A binder for this site on gluconokinase from Burkholderiales faces a mixed surface, where greasy side chains lie among charged groups and exposed loop backbone. It must cover the nonpolar patches without leaving buried polar groups short of partners.

Target sequence: MPFKLLVMGVSGCGKSTVAAGLARALGAALIEGDDHHLPQSQDKMRRGIALTDADREPWLDQLGGLLADAQGGVVLTCSALKRRYRDRLRAAEPALQIVFIEISPEEARARVAARASHFFPASLVANQFDALESPLGEPGVLPVDATRTIEAQCDAVLRWLAPAPSHS

Starting minibinder, 83 residues: PMLTIEEIKDLYYYVMMFMDDPKDQVEALRFILERLRERRRAGESGPEDEEWYEIAKRALANAKKEYEEQRRRRRRRRHHRRR

Folding the sequences together gives this model.
């Protein structure tokens, strides 16, 4: 059964880097969720109109479809900060496994400032932590520590995905 | 250091895609508009800056309207309970 992974977390946690490492190690496709905004939603936002759940739901369904329809393994990046977003992805791909990159607000802010990130500035990172509904305790979730090396984070995920060894 | 126009656009899309609370939207859009004003004051405005200033201004007006409606609903609920 090919792996269907979501890599989630706040801006500054390292989603794209961890996801790229996992996709390489698993031989899986990498899908950046931010590359798949619907044209209708982009147009709406350029008119100054914020998306509602009605607008986000087709986008999340499209991402879920990409996960489900992939012929092999796939790694998706998406902030996915609220449980209702994750539940929408799970509705499309019930076998979805979620890697939650845990990071403190202080470390997230520092990373945004240090890397000249194209994401949310450090002064606004707090809004994401207020929005975050922790996925811990939901089915199929592994937390990883953002302060560890990318290699260590990827290794933890690979160990989590591996079945128990069997003697052949 | 001053944000580039591309960084401002990325922030705008994040706000409009993912922030649900109009209070948070107002705060973030004010930040975005001030970054565009800084660029103008510094003479760093590029060809897209005026367009994105107008986009963010429209978004801020919409978010303020939603925030005021949210506050009215809260005041009406409080007033109703006191009867």

All structures and binding effects here are computed predictions, not experimental measurements. Each variant is built on the reference, the best design so far, and compared with it.

## Variant 1

Does F18H/E51Y tend to improve or spoil binding?

Prediction: It seems to do neither, so the reference stays. In binder helix 1, histidine 18 only grazes the target, as phenylalanine did. In helix 3, tyrosine 51 trades a salt bridge with target R46 for a glancing contact. Either swap could mask the other's effect.

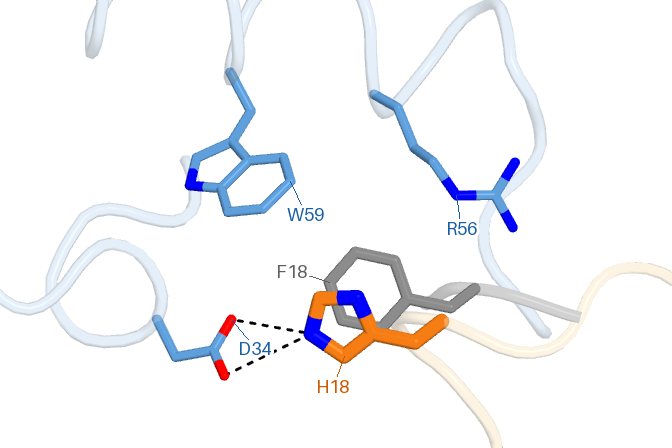
F18H near target D34, R56 and W59, with the old side chain gray, the new one orange and target residues blue. Only one of the repeated predictions is pictured each time, with dashes for its possible hydrogen bonds; a bond that most other predictions lack is treated as absent in the text.

## Variant 2

Would A59Q outcompete the reference for the target?

Prediction: No, plausibly it would lose. Both side chains reach from helix 3 to target G48, but binder I55 loses target R46, while contacts form near the binder's N-terminus. Glutamine may be too large for so close an approach.

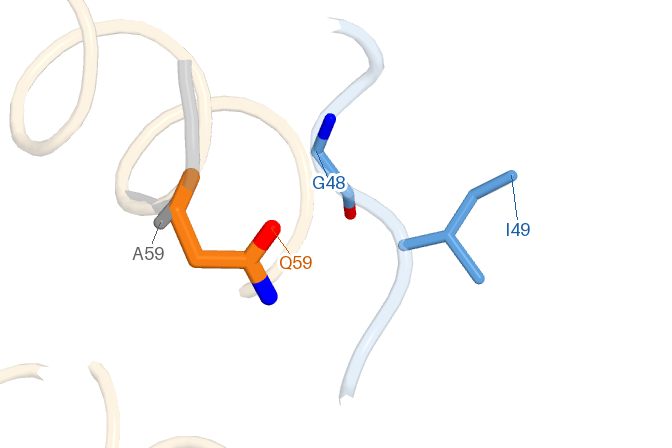
A59Q beside target G48 and I49, with the old binder laid onto the new pose.

## Variant 3

What is the call on Y14F: keep, cut or indifferent?

Prediction: Keep; binding improves, and this becomes the reference. Tyrosine in helix 1 rested against target Q128, whereas phenylalanine also reaches L81, L124, N127 and A131. Removing the hydroxyl probably lets the ring settle into this partly nonpolar pocket.

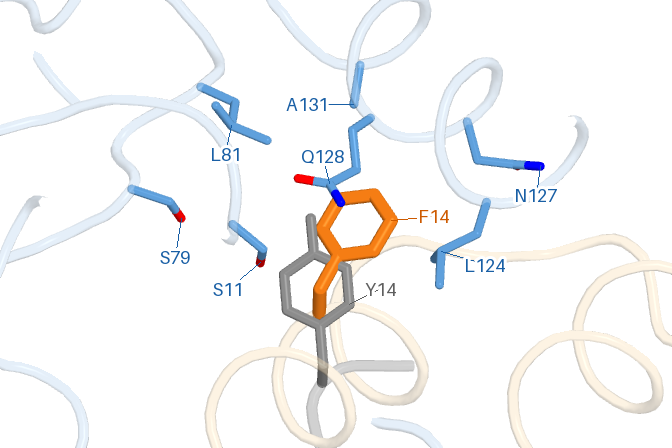
Y14F among target L81, L124, N127, Q128 and A131.

## Variant 4

Can M16L/D24Y be regarded as beneficial for engaging the target?

Prediction: No, it is detrimental. In helix 1, leucine 16 keeps methionine's contacts with target M45, I49, A50 and L51 but loses G48, perhaps because a branched chain follows the loop less well. In helix 2, tyrosine 24 hydrogen-bonds to target D130 instead of N127. This pair alone cannot show which swap is costly.

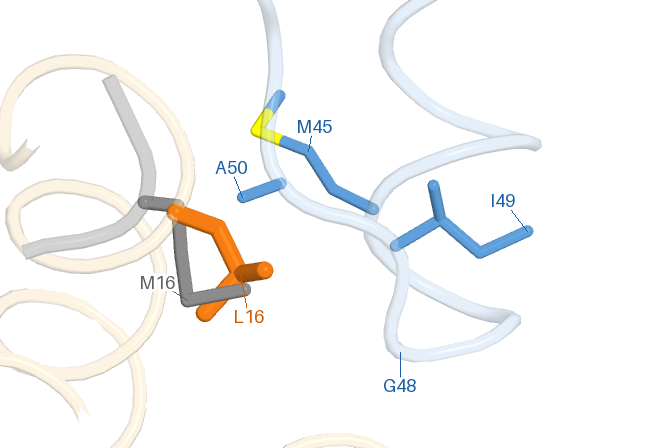
M16L against target M45, G48, I49 and A50.

## Variant 5

Does R75L strengthen or weaken the complex?

Prediction: It does neither, and the reference stands. Neither side chain, far along helix 3, makes lasting contact with the target, which probably explains the indifference.

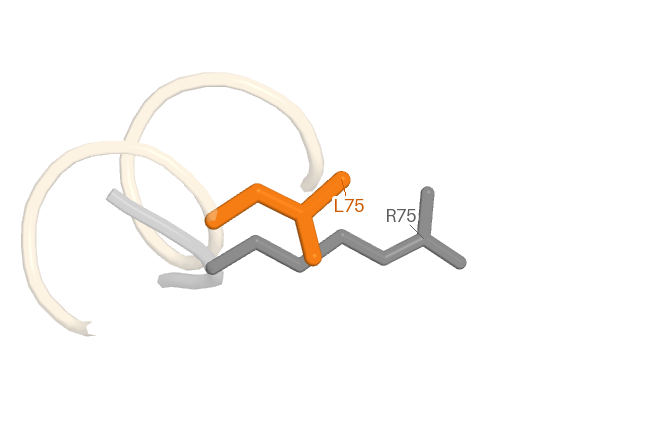
R75L, with no target residue close enough to draw.

## Variant 6

Can you tell whether F14V improves or worsens binding?

Prediction: It worsens it. Valine still touches target L124 and Q128 but gives up L81, N127 and A131. Being nonpolar seems insufficient here, as the pocket apparently rewards the ring's reach too.

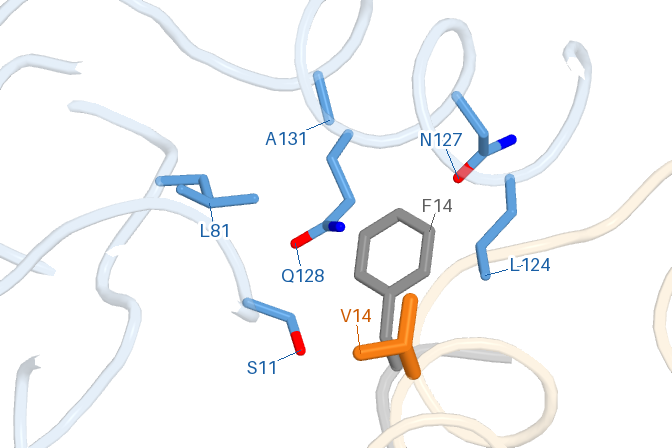
F14V among target L81, L124, N127, Q128 and A131.

## Variant 7

Is E7Q/F18H/N62L likely to improve or spoil binding?

Prediction: It tends to improve it, and all three swaps enter the reference. Binder residue 18 exchanges packing against target Y85 for a hydrogen bond to D34, a carboxylate well suited to histidine. Glutamine 7 in helix 1 gives up a salt bridge to target R115, and leucine 62 in helix 3 gives up a hydrogen bond to the target's G48 backbone. The histidine bond may explain the gain, but no swap is isolated, and F18H/E51Y was neutral.

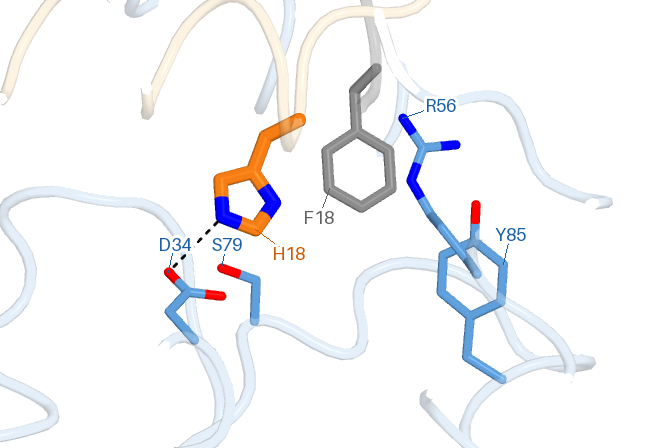
F18H near target D34, R56, S79 and Y85.

## Variant 8

Would D24Y beat the reference in competition for the target?

Prediction: Plausibly not; they look evenly matched, so aspartate stays. Tyrosine spreads across target S123, A126, N127 and D130, moving the hydrogen bond from N127 to D130. Broader contact brings no evident benefit, which points to M16L as the liability in variant 4, although the reference has since changed.

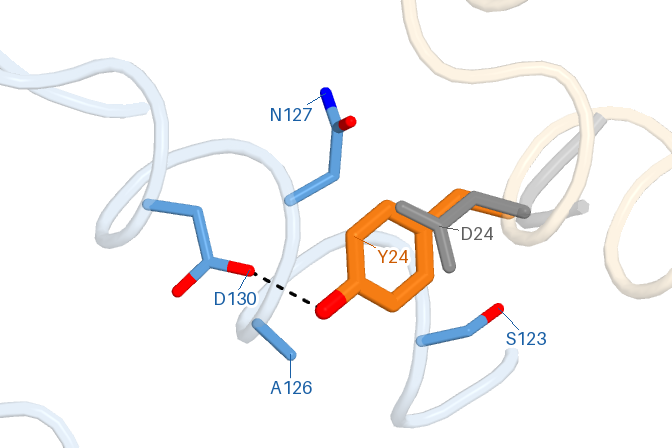
D24Y beside target S123, A126, N127 and D130.

## Variant 9

Keep, cut or indifferent: where does P1Y/E51D fall?

Prediction: Cut; binding worsens. Tyrosine at the formerly free N-terminus only brushes target R115, and aspartate 51 preserves the salt bridge to target R46. However, the binder shifts, and its F14, M16 and M17 lose target S11, I49 and D34, respectively. The shorter acid might pull it out of position, though either swap could be responsible.

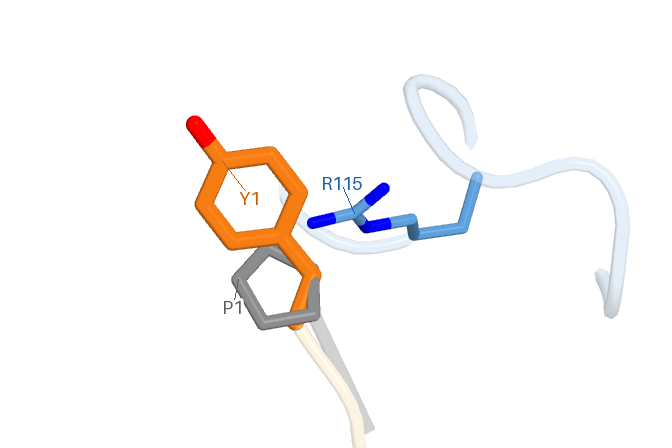
P1Y near target R115, with the old binder superposed on the new pose.

## Variant 10

Is F14G/E27N/R58G beneficial for engaging the target?

Prediction: No, it is detrimental. Glycine 14 vacates the pocket at target L124 and Q128, asparagine 27 in helix 2 loses the hydrogen bond to target S123, and glycine 58 in helix 3 loses one to the target's R47 backbone. The binder also moves. Lost contacts and glycine's tendency to loosen helices may both contribute.

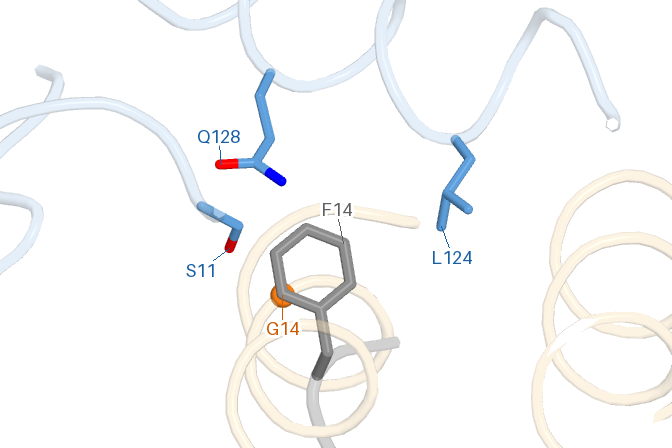
F14G near target S11, L124 and Q128.

## Variant 11

Is the complex stronger or weaker with D24H?

Prediction: Neither, so the reference is unchanged. Histidine hydrogen-bonds to target N127 as aspartate did, and leans on that residue instead of S123. With tyrosine also tolerated, this position looks permissive.

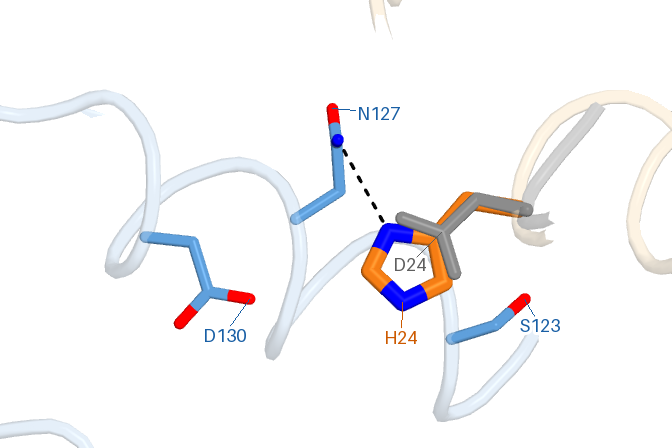
D24H beside target S123, N127 and D130.

## Variant 12

Does H18F/D21T improve or worsen binding?

Prediction: It worsens it. Phenylalanine 18 meets target W59 but cannot hydrogen-bond to D34, while threonine 21, in a binder loop, loses only a faint contact with target N127. This supports a role for the histidine bond without isolating it.

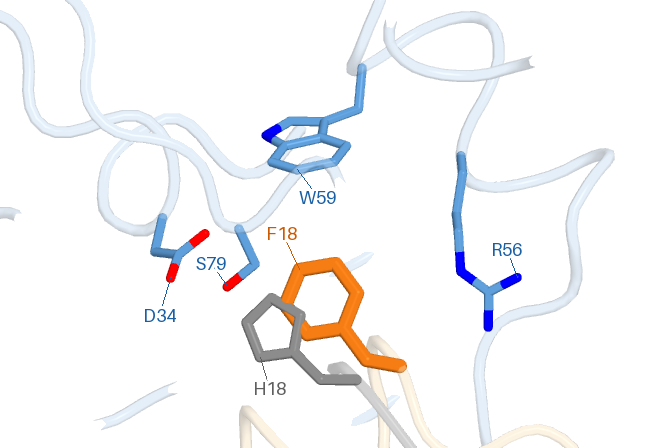
H18F among target D34, R56, W59 and S79.

## Variant 13

Would you expect L3I/D10L/M16R to improve or spoil binding?

Prediction: It tends to spoil it. Arginine 16 gains a hydrogen bond to the target's G48 backbone but loses methionine's packing against G48 and I49. Isoleucine 3, in the binder's opening loop, reaches target F119, and residue 10 has no stable contact either way. Charge may suit the greasy patch around binder position 16 poorly, though the swaps cannot be separated.

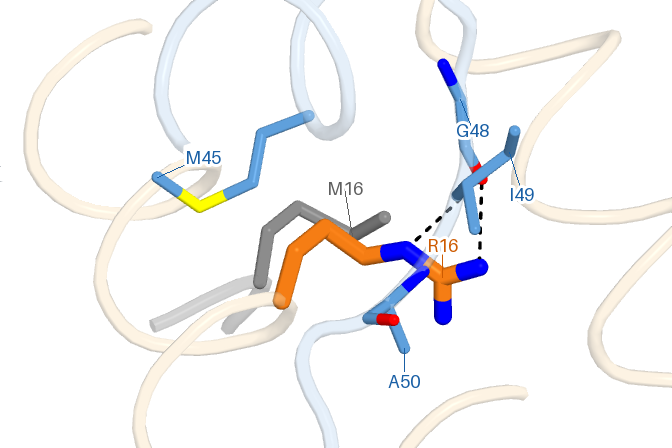
M16R against target M45, G48, I49 and A50.

## Variant 14

Would Y12W/Y13H/F31Y outcompete the reference?

Prediction: No, plausibly it would lose by a wide margin. In helix 1, tryptophan 12 touches target M45 and R46 but drops the hydrogen bond to the M45 backbone, and histidine 13 lets go of M45 entirely. Tyrosine 31 in helix 2 adds a hydrogen bond to the target's F119 backbone. The looser hold around target M45 is a likely cause, though unproven.

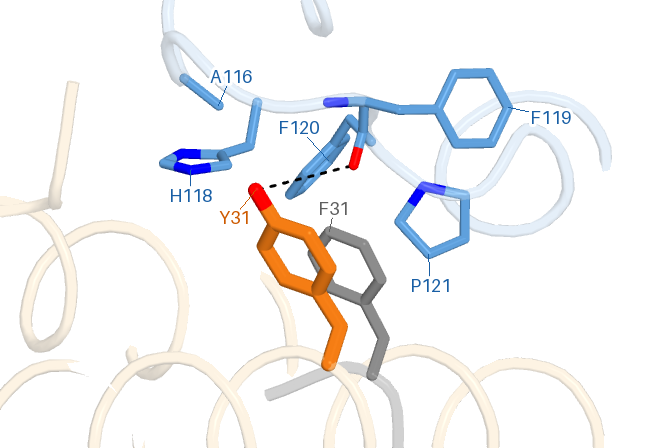
F31Y beside target F119, F120 and P121.

## Variant 15

Should P1N/I55E be kept, cut or treated with indifference?

Prediction: Cut; binding worsens greatly. Asparagine 1 merely skims target A116 and S117. Glutamate 55 in helix 3 still lies against target R46, but binder E51 loses its salt bridge there, and binder F31 loses target F119. A second acid one turn from E51 may disrupt an arrangement that nonpolar isoleucine supported.

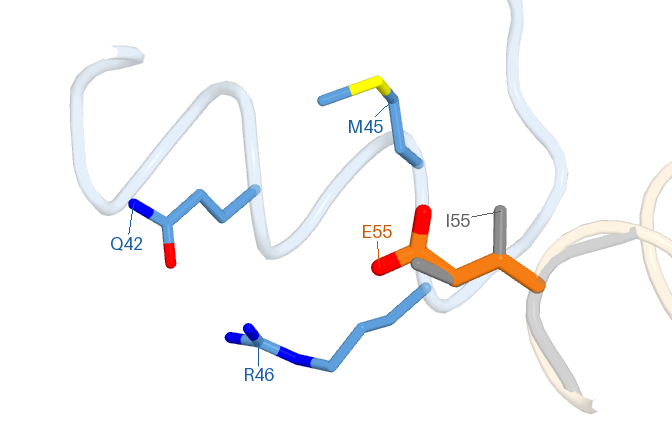
I55E near target Q42, M45 and R46, with the old binder overlaid on the new pose.

## Variant 16

Can L11V/M19V be counted as beneficial for binding?

Prediction: Yes, it is beneficial and becomes the reference. Valine 11 in helix 1 contacts target P121 instead of F120, and valine 19 in the following loop keeps target N127 but releases L124. Smaller side chains may ease the fit, but the contacts do not explain the gain.

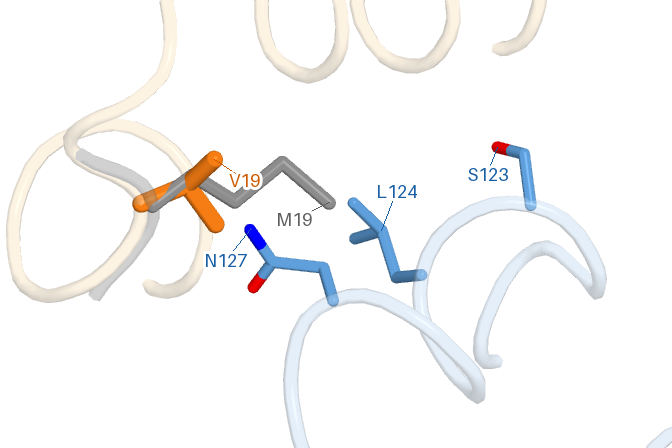
M19V near target S123, L124 and N127.

## What this target wants

The best design carries E7Q/L11V/Y14F/F18H/M19V/N62L and is predicted to bind far better than the start.

Final sequence: PMLTIEQIKDVYYFVMMHVDDPKDQVEALRFILERLRERRRAGESGPEDEEWYEIAKRALALAKKEYEEQRRRRRRRRHHRRR

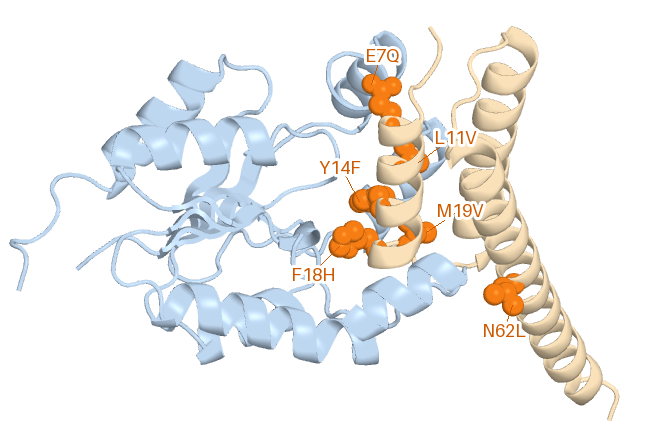
The final complex, with the target pale blue, the binder pale orange and side chains that differ from the start as orange spheres.

The predictions favor an interface carried by binder helix 1. The clearest preference is phenylalanine at 14, against target L124 and Q128, over tyrosine or valine. Combined swaps suggest tyrosines at 12 and 13 around target M45, methionine at 16 along the target's G48 loop, histidine at 18 facing target D34, and valines at 11 and 19. Binder M17, never swapped, also contacts target D34, H37, M45 and R56.

In helix 3, the predictions favor glutamate at 51 and nonpolar isoleucine at 55 beside target R46, again judging from combined swaps, and a small residue at 59. Binder positions 24 and 75 tolerate the replacements tried. The changes to avoid, by these predictions, are shrinking 14, enlarging 59 and, less certainly, replacing the tyrosine pair, putting a branched or charged side chain at 16, or adding an acid at 55.